Target, a head-tail adaptor protein from Deinococcus: MSAHATLRRPEPEVVTLLVRTTTAGRLGEGTATYAPGETVRARVSPITAEQANRAGLSSTVTRLRIRFVPTRPVAVGDRYQLRGRTWEAISVEGRTSYAAALVEARP

Starting antibody Fv, heavy and light variable domains: VH: EVKLVESGGGLVKPGGSLKLSCAASGFTFSSYYMSWIRQTPEKRLEWVATISSGGSYTYYPDSVKGRFTISKDNARNTLYLQMSSLRSGDTALYYCTRLGLGSYPGLVWGQGTTVTVSS VL: DVLMTQTPLSLPVSLGDQASISCRSSQSDLEDDEELDVEWYLQKPGQSPKLLIYKTSNRASGVPDRFSGSGSGTDFTLKISRVEAEDLGVYYCFQDDLGPITFGSGTKLEIK

Backbone model:
């Protein structure tokens, strides 16, 4: 039987929300930097090859789904630190009691 | 060994205020969400408040929202609950708890401190 | 936002009996093909609650194998195969909502 995806939620883990700061640069454009914000407890699940295929996404790229209780609106391009890496949201979903972000690792 | 020790409970009149403290040791306090949970005289367990690891995000049920404030001091490894506008329904044994995380599942509980709201 | 309903509220037993305690949640989290999980706690008289079961069916360290947990969807069960005197107390189911948290009403396991 498929025990992973159908039997239980992942245990909560720490995810750091990165804060984007844009400063006006000498070149006339905003310069974006990212710094650690506060951490949240989140449930983090992998995206299966089957799920990626249904969504038309490459199955060779590692993606995660991060679910947490939001303190601010979530957006595509939001960045997160977890599991020693930086991740970026490629899609987001807001719900009544939680937010979910589909993320890809940044190089 | 993880330890949580609550203090600050006592007898207080309706409408009064009280501040509870919880001293934590045996774990990296700043890495964990913490909660206050109370046990009523009828032995029901009721969630009271949760605070995020860094202290910036707080969560409350409607029954205490606006009257209770959870806070934490990560430098002193101490969790607090400021209670105001107390009612007889707030009479309970108040537990400090650490929420589960990763390979450390489950709540860790203190011994509790008693709050009695009585005329 | 999840309500946990526990039955029975009182469960009188003789030592050596099997015991079964039910917990039902008001919601199921099946959106990502993941099922809800519950934890079970035992509070013995004069003590703080102690973790027995996490992830619905995993025994915590030091918990005897006469305790077992099961369930799926919205229905969860704790079973004790042969009740011993040290098992007496109040049992609570619990669900973690990543900030908010929810307890069942409790089941008192007591001698007939």
């Amino acid at each position: 039987m498929s025990a992973h995806a159908t039997l239980r939620r992942p245990e909560p883990e720490v995810v750091t929300l990165l804060v984007r700061t844009t400063t006006a640069g000498r070149l006339g454009e905003g310069t974006a930097t990212y710094a650690p914000g506060e951490t949240v407890r989140a449930r983090v699940s992998p995206i299966t090859a089957e799920q990626a295929n249904r969504a038309g996404l490459s199955s060779t790229v590692t993606r995660l789904r991060i679910r947490f209780v939001p303190t601010r609106p979530v957006a595509v391009g939001d960045r997160y630190q977890l599991r020693g890496r930086t991740w970026e949201a490629i899609s987001v979903e807001g719900r009544t009691s939680y937010a979910a972000a589909l993320v890809e690792a940044r190089p | 060994e993880v330890k949580l020790v609550e203090s600050g409970g006592g007898l207080v009149k309706p409408g009064g205020s009280l501040k509870l403290s919880c001293a934590a040791s045996g774990f990296t306090f700043s890495s964990y969400y913490m909660s206050w949970i109370r046990q009523t005289p009828e032995k029901r367990l009721e969630w009271v408040a949760t605070i995020s690891s860094g202290g910036s995000y707080t969560y409350y049920p409607d029954s205490v929202k606006g009257r209770f404030t959870i806070s934490k001091d990560n430098a002193r490894n101490t969790l607090y609950l400021q209670m105001s506008s107390l009612r007889s329904g707030d009479t309970a044994l108040y537990y400090c708890t650490r929420l589960g995380l990763g390979s450390y599942p489950g709540l860790v509980w203190g011994q509790g401190t008693t709050v009695t709201v009585s005329s | 936002d999840v309500l946990m309903t526990q039955t029975p509220l009182s469960l009188p037993v003789s030592l050596g009996d099997q015991a079964s305690i039910s917990c039902r949640s008001s919601q199921s989290d099946l959106e990502d093909d993941e099922e809800l999980d519950v934890e079970w706690y035992l509070q013995k008289p004069g003590q703080s609650p102690k973790l027995l079961i996490y992830k619905t069916s995993n025994r915590a360290s030091g918990v005897p194998d006469r305790f077992s947990g099961s369930g799926s969807g919205t229905d969860f069960t704790l079973k004790i195969s042969r009740v011993e005197a040290e098992d007496l107390g109040v049992y609570y189911c619990f669900q973690d909502d990543l900030g908010p948290i929810t307890f069942g009403s409790g089941t008192k396991l007591e001698i007939k």

The site combined the target's arginine-rich N-terminal loop with strands bearing Glu38, Val40, Arg41, Arg65 and Arg67, and a loop around Arg95. The antibody's heavy chain lay against target Pro12 to Val14 and Glu38 to Arg41, while acidic light-chain loops faced the arginines. Numbering is sequential along each chain. All structures and effects described here are model predictions, unverified by experiment. Each design was made from, and compared with, the best so far, called the incumbent.

Design 1 combined heavy-chain Tyr33→Val with light-chain Glu34→Asp and Ser57→Lys, and predicted affinity fell sharply. Heavy-chain Tyr33, in CDR-H1, had packed on target Val40 and Arg41 and hydrogen-bonded to the Arg41 backbone. Light-chain Glu34, in CDR-L1, had reached target Ser45 and Arg67, while light-chain Ser57 had no steady partner. The shorter replacements may have fallen short, but the variant had no reliable pose to confirm this.

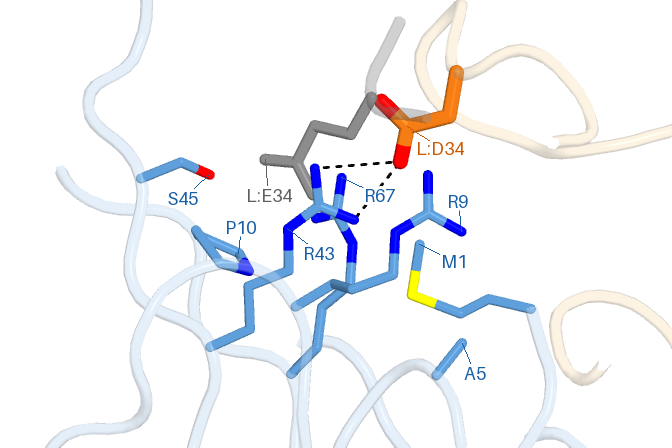
Light-chain Glu34→Asp near target Arg9, Ser45 and Arg67, with the old side chain gray, the new one orange and target residues blue. Dashes in these pictures mark polar contacts in a single prediction; the description keeps to bonds found in a majority of the models.

Design 2, with heavy-chain Ser53→Phe and Gly54→Leu and light-chain Leu98→Ser, was predicted to bind much more weakly. The CDR-H2 residues had only grazed target Thr39 and Glu38, whereas light-chain Leu98, in CDR-L3, had rested on target Pro12, Arg41, Ala42 and Arg43. No dependable pose emerged. Crowding in CDR-H2 and lost nonpolar packing were both plausible causes.

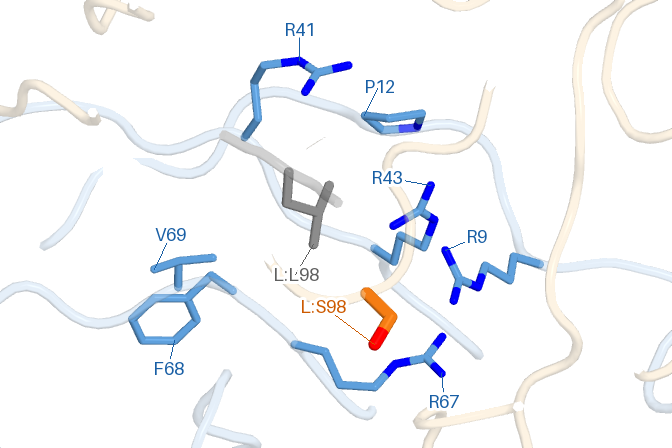
Light-chain Leu98→Ser, overlaid on the earlier pose, near target Pro12, Arg41 and Arg43.

Design 3 introduced light-chain Glu35→Ile and Gln95→Trp, and the predicted effect was negative. Light-chain Glu35, in CDR-L1, had packed on target Thr6 and paired backbones with Arg9; light-chain Gln95, in CDR-L3, had just brushed Arg9. Hydrophobic bulk may have suited this polar stretch poorly, though the new pose was uncertain.

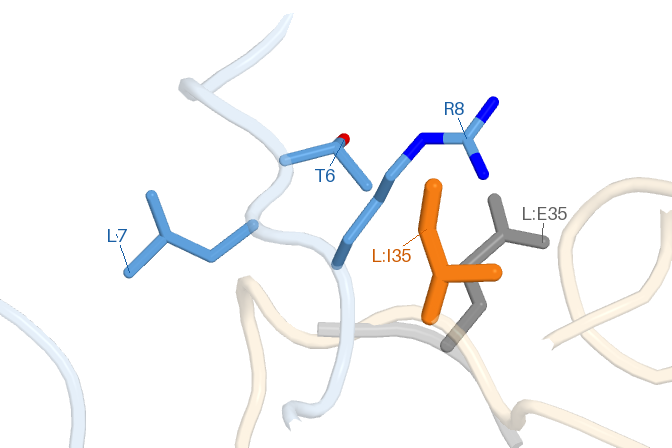
Light-chain Glu35→Ile beside target Thr6, Leu7 and Arg8.

In design 4, heavy-chain Ser56→Arg, Tyr59→Phe and Leu101→Gly were computed to be strongly unfavorable. In CDR-H2, Ser56 had hydrogen-bonded to target Glu38 and Tyr59 had packed on target Val69. In CDR-H3, Leu101 had covered target Glu13 and Val14, which glycine has no side chain to do. The complex could not be modelled confidently, and no one mutation could be blamed.

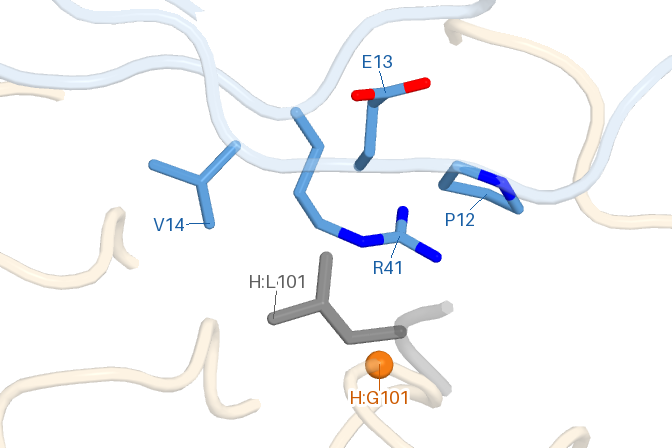
Heavy-chain Leu101→Gly, overlaid on the earlier pose, beside target Pro12, Glu13 and Val14.

Design 5 carried light-chain Glu31→Arg and Asp37→Glu, both in CDR-L1, and predicted affinity rose. Light-chain Asp37 had packed on target Arg8 and bonded to the Arg9 backbone; the longer glutamate formed a salt bridge with Arg8 and packed on Arg9. Light-chain Glu31 had engaged target Arg95 and Tyr98, but the arginine only skimmed Tyr98. Light-chain Asp32 also lost its bridges to target Arg65 and Arg67, so the contacts explained the gain only in part. This became the incumbent.

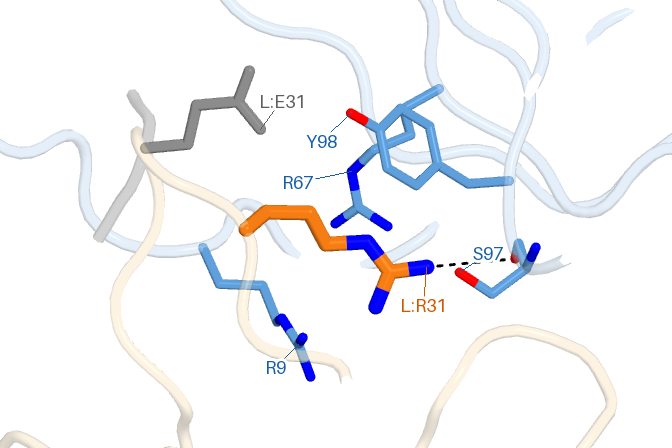
Light-chain Glu31→Arg, with the old binder overlaid on the new pose, near target Arg67, Ser97 and Tyr98.

Design 6 made heavy-chain Tyr33→Asn and Leu101→Asn, which were predicted to diminish binding greatly. The original side chains had covered target Val40 and Arg41, and Pro12 to Val14, respectively. Small polar amides probably could not replace that packing, and no credible pose was found.

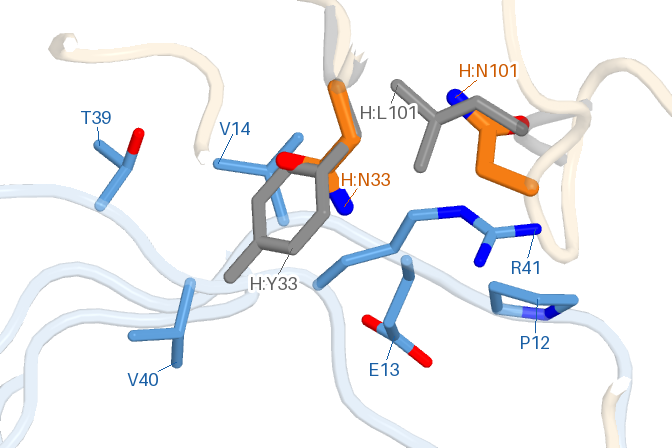
Heavy-chain Tyr33→Asn and Leu101→Asn, overlaid on the earlier pose, near target Val14, Val40 and Arg41.

Design 7 was the lone reversion light-chain Arg31→Glu, and its predicted effect was strongly negative. The arginine had hardly touched target Tyr98, yet restoring glutamate left the pose unresolved. The contacts did not explain this. It did indicate that light-chain Glu37 alone could not account for the gain in design 5.

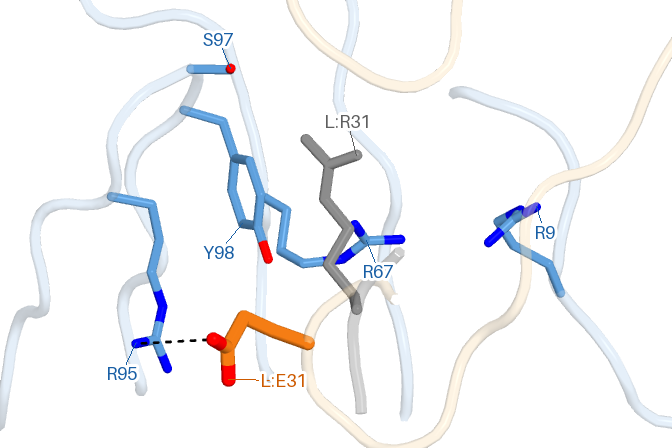
Light-chain Arg31→Glu near target Arg67, Arg95 and Tyr98.

With heavy-chain Leu101→Ser and light-chain Glu35→Asn, design 8 was predicted to bind far more weakly. The leucine had lain on target Pro12 to Val14, and the glutamate had packed on target Thr6 and paired backbones with Leu7. Serine offers little nonpolar surface, but with two mutations and no trustworthy pose the cause stayed open.

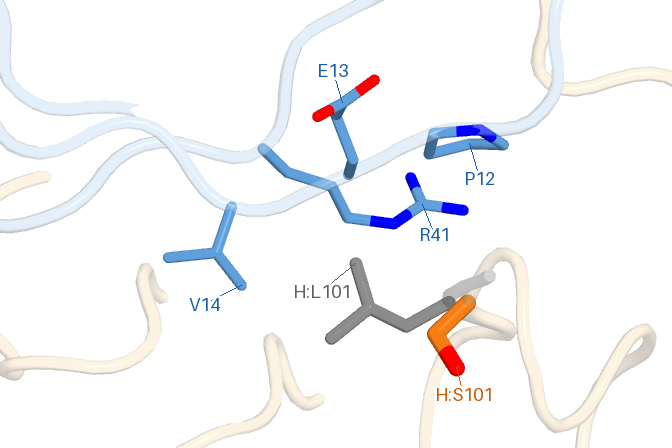
Heavy-chain Leu101→Ser, overlaid on the earlier pose, beside target Pro12, Glu13 and Val14.

Design 9 changed only heavy-chain Tyr33→Thr, and predicted affinity dropped steeply. The tyrosine's ring packing on target Val40 and Arg41 and its bond to the Arg41 backbone gave way to an uncertain pose. Threonine keeps a hydroxyl, so the loss suggested that the ring and its reach mattered.

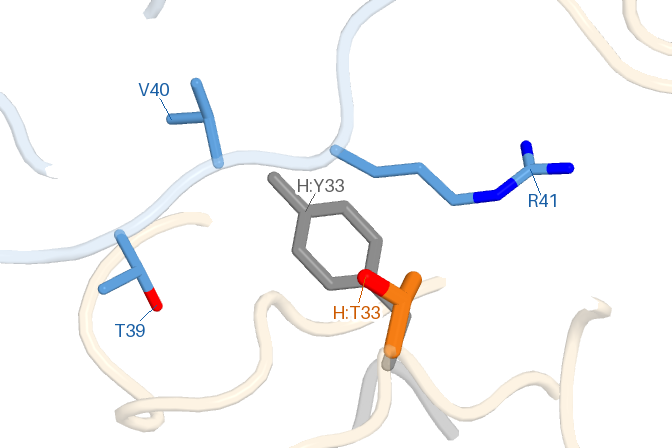
Heavy-chain Tyr33→Thr facing target Thr39, Val40 and Arg41.

Design 10 joined heavy-chain Gly102→Lys to light-chain Arg31→Glu and Glu35→Asn, and the set was predicted to boost binding. In CDR-H3, the lysine kept glycine's backbone bond to target Pro12 and added packing on the acidic Glu11 and Glu13, although it lay near the like-charged Arg83. Light-chain Asn35 gave up packing on target Thr6 but bonded to the backbones of Ala5, Leu7 and Arg9. Light-chain Glu31 went beyond arginine's faint contact to engage target Arg95, Thr96 and Tyr98, and light-chain Asp32 regained Arg65 and Arg67. Given design 7, the value of the reversion evidently depended on its companions. All three mutations entered the incumbent.

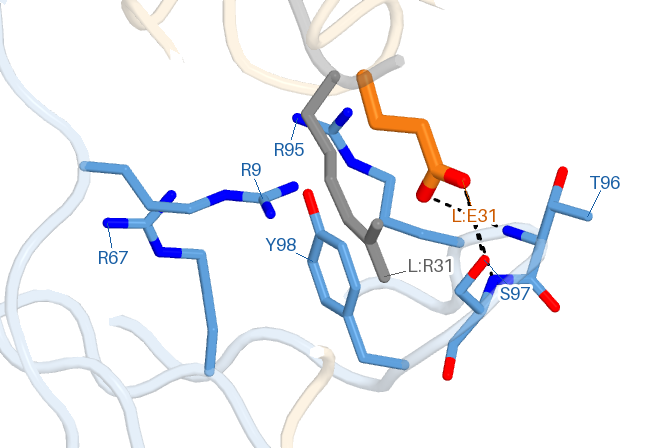
Light-chain Arg31→Glu among target Arg95, Thr96 and Tyr98.

Design 11, heavy-chain Tyr33→Trp with light-chain Glu37→Tyr, was computed to be highly unfavorable. Tryptophan may have been too large for the tyrosine's place on target Val40 and Arg41, and a neutral residue could not keep the glutamate's salt bridge to target Arg8. Both readings were tentative, as the variant lacked a reliable pose.

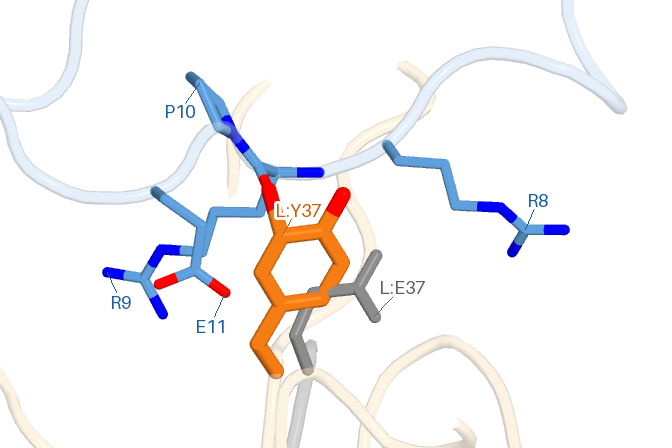
Light-chain Glu37→Tyr beside target Arg8 and Arg9.

Design 12 brought light-chain Lys55→Val, Ser57→Leu and Leu98→Arg, and predicted affinity fell a long way. In CDR-L2, Val55 kept the lysine's packing on target Glu11 but not its contacts with Arg8, and Leu57 lost the serine's slight touch on Arg8. Light-chain Arg98 left the leucine's patch on target Pro12 and Arg41 to Arg43 and merely grazed Ser97, perhaps repelled by the arginines. The pose shifted, and new bridges from light-chain Asp97 to target Arg43 and Arg67 did not compensate.

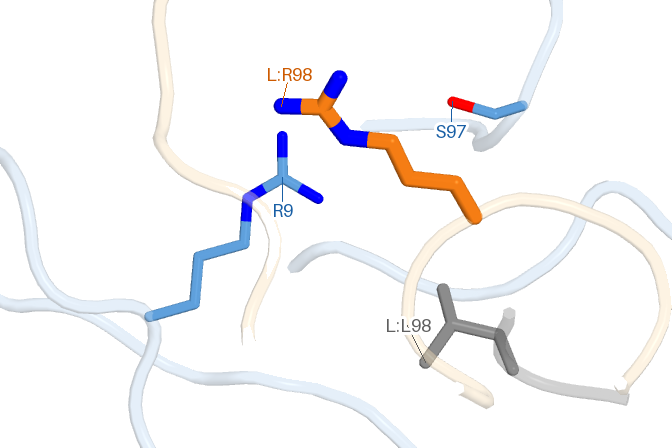
Light-chain Leu98→Arg, with the old binder overlaid on the new pose, near target Arg9 and Ser97.

For design 13, heavy-chain Tyr33→His and light-chain Glu34→Tyr, the predicted effect was large and negative. Histidine offered a smaller, more polar ring to target Val40 and Arg41. The glutamate had packed on target Leu7 and Arg9 and paired with Arg67, a charge pairing unavailable to tyrosine. The variant could not be placed with confidence.

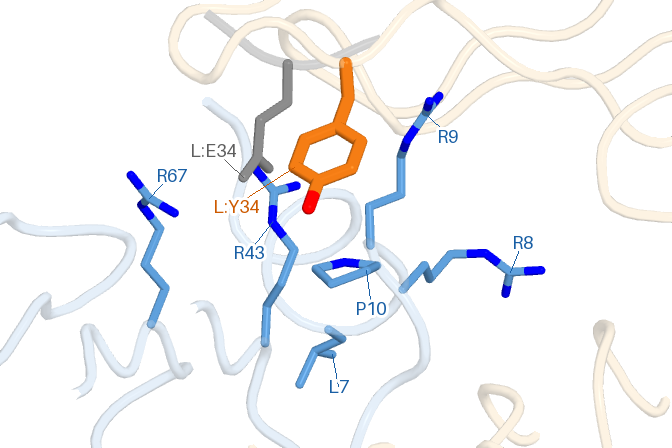
Light-chain Glu34→Tyr near target Leu7, Arg9 and Arg67.

Design 14 carried heavy-chain Leu101→Ser by itself and was predicted to bind much more weakly. The leucine had packed on target Pro12, Glu13, Val14 and Arg41; in a shifted pose, serine only brushed Arg8. Neighboring heavy-chain Lys102 lost its hold on target Glu11 and Pro12. Light-chain Glu31 and Glu34 gained salt bridges without rescuing the design, suggesting that the leucine anchored CDR-H3.

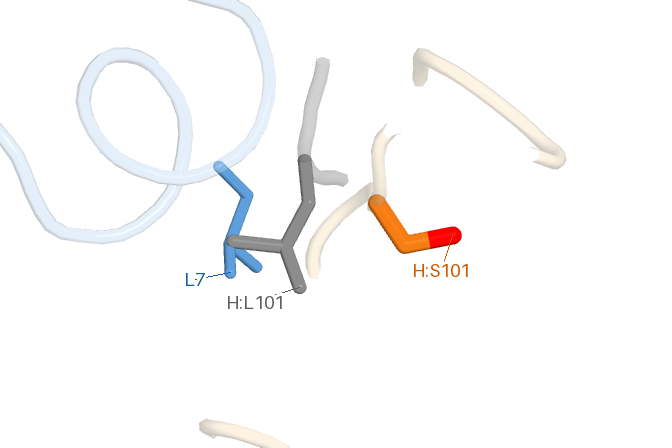
Heavy-chain Leu101→Ser, with the old binder overlaid on the new pose, and target Leu7.

In design 15, light-chain Asp29→Val, Asp32→Phe and Asp96→Glu were predicted to diminish binding severely. In CDR-L1, Asp29 had bridged to target Arg9, and Asp32 to target Arg65, Arg67 and Arg95. In CDR-L3, Asp96 had paired with target Arg41. Replacing acids with hydrophobic groups against so basic a surface was a likely cause, though no firm pose emerged and the lengthened acid may have contributed.

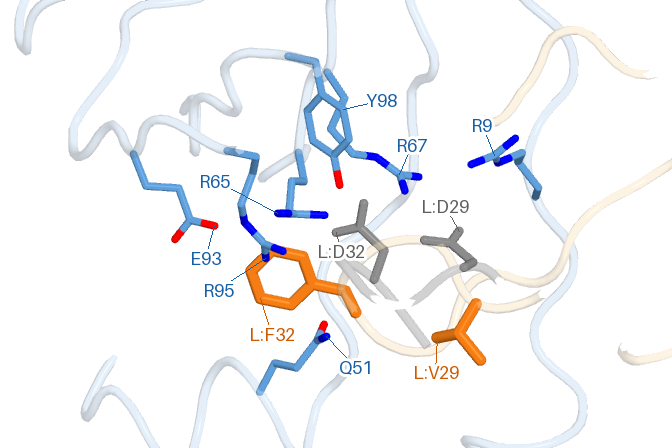
Light-chain Asp29→Val and Asp32→Phe, overlaid on the earlier pose, near target Arg9, Arg65, Arg67 and Arg95.

Design 16 paired heavy-chain Tyr33→Gln with light-chain Thr56→Gln, and predicted affinity fell heavily. The threonine, in CDR-L2, had scarcely met target Arg8, while the tyrosine had packed on target Val40 and Arg41. The pose was unreliable, but design 9 made the missing ring the likelier explanation.

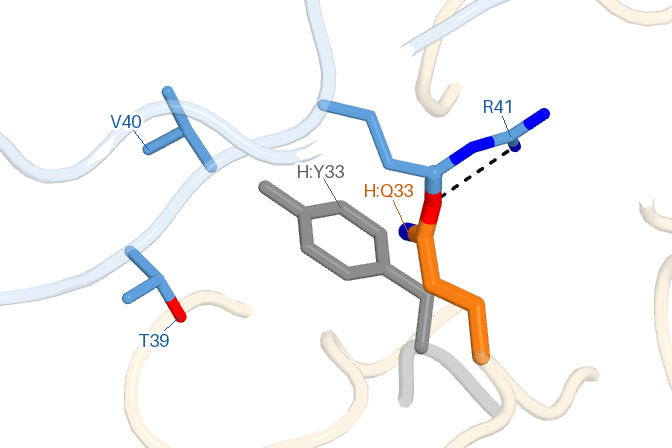
Heavy-chain Tyr33→Gln facing target Thr39, Val40 and Arg41.

Design 17 made the single mutation light-chain Leu36→Asp, which was computed to be favorable. This CDR-L1 leucine had only grazed target Arg9, whereas aspartate formed a salt bridge with it. Light-chain Asp29 released Arg9, and light-chain Asp32 released target Arg65 and Arg67. Heavy-chain Ser52 and Gly54 gained bonds to target Glu38, and heavy-chain Tyr57 gained packing on Val40. A well-placed charge seemed to have replaced an underused hydrophobic group, and this design became the incumbent.

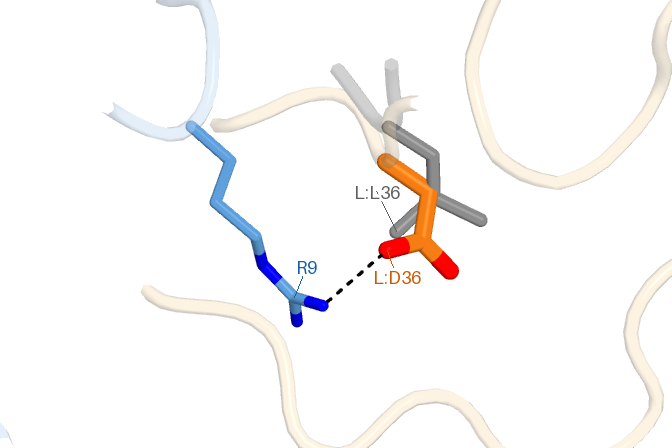
Light-chain Leu36→Asp beside target Arg9.

Design 18, with light-chain Leu30→Pro and Glu31→Asp in CDR-L1, was predicted to bind more weakly. The leucine's backbone bond to target Arg95 disappeared. The glutamate had bridged to target Arg65, Arg67 and Arg95 and bonded to Tyr98, but aspartate barely reached Arg95. Light-chain Asp29 also lost its bonds to target Thr96 and Ser97. The shorter acid, proline's constraint on the loop, or both could have been responsible.

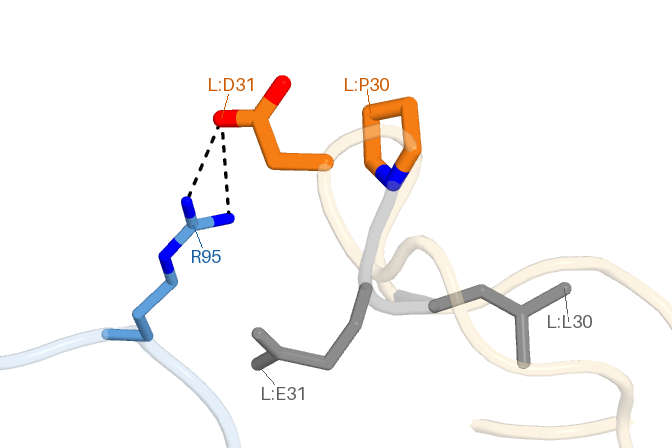
Light-chain Leu30→Pro and Glu31→Asp, with the old binder overlaid on the new pose, near target Arg95.

Design 17 stood as the best overall, with a confidently modelled interface and predicted binding far stronger than at the start. It retained heavy-chain Gly102→Lys and light-chain Glu35→Asn, Leu36→Asp and Asp37→Glu, with light-chain position 31 back at its original glutamate.

Final sequence: VH: EVKLVESGGGLVKPGGSLKLSCAASGFTFSSYYMSWIRQTPEKRLEWVATISSGGSYTYYPDSVKGRFTISKDNARNTLYLQMSSLRSGDTALYYCTRLGLKSYPGLVWGQGTTVTVSS VL: DVLMTQTPLSLPVSLGDQASISCRSSQSDLEDDENDEVEWYLQKPGQSPKLLIYKTSNRASGVPDRFSGSGSGTDFTLKISRVEAEDLGVYYCFQDDLGPITFGSGTKLEIK

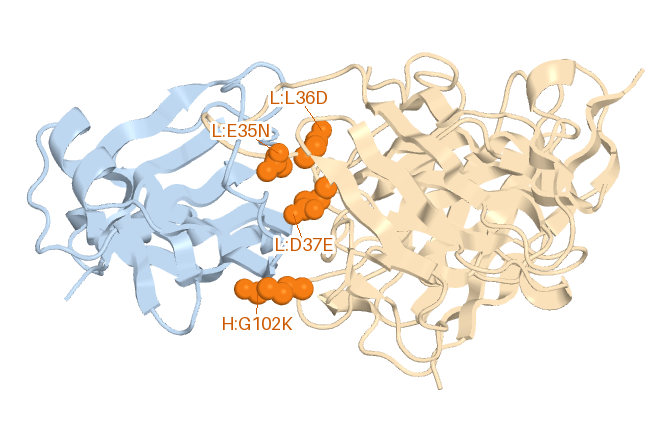
The whole final complex, target pale blue and binder pale orange, with side chains that differ from the start as orange spheres.

Against this target, the predictions favored a packed center bordered by acids. The clearest requirements were heavy-chain Tyr33 on target Val40 and Arg41, and heavy-chain Leu101 on Pro12 to Val14, each supported by a single mutation. Light-chain Leu98 appeared to play a similar nonpolar role, though it was never changed alone. In the final model, small heavy-chain residues at 52, 54 and 56 hydrogen-bonded to target Glu38, heavy-chain Tyr57 and Tyr59 added packing, and heavy-chain Lys102 paired with target Glu13.

Around that center, the best design used light-chain carboxylates: Asp36 and Asp97 for target Arg9, Glu37 for Arg8, Asp96 for Arg41, Glu34 for Arg67, and Asp29 for Arg95. Light-chain Glu31 reached target Arg65, Arg67 and Arg95, although the preference at that position depended on the surrounding sequence. Light-chain Asp33 and Asn35 followed the target's N-terminal backbone with hydrogen bonds.

The predictions argued against replacing heavy-chain Tyr33, even with another aromatic residue, and against small or polar residues at heavy-chain 101. More tentatively, since these changes came in combinations, they disfavored serine or arginine at light-chain 98, and shortening the arginine-facing acids or trading them for hydrophobic side chains.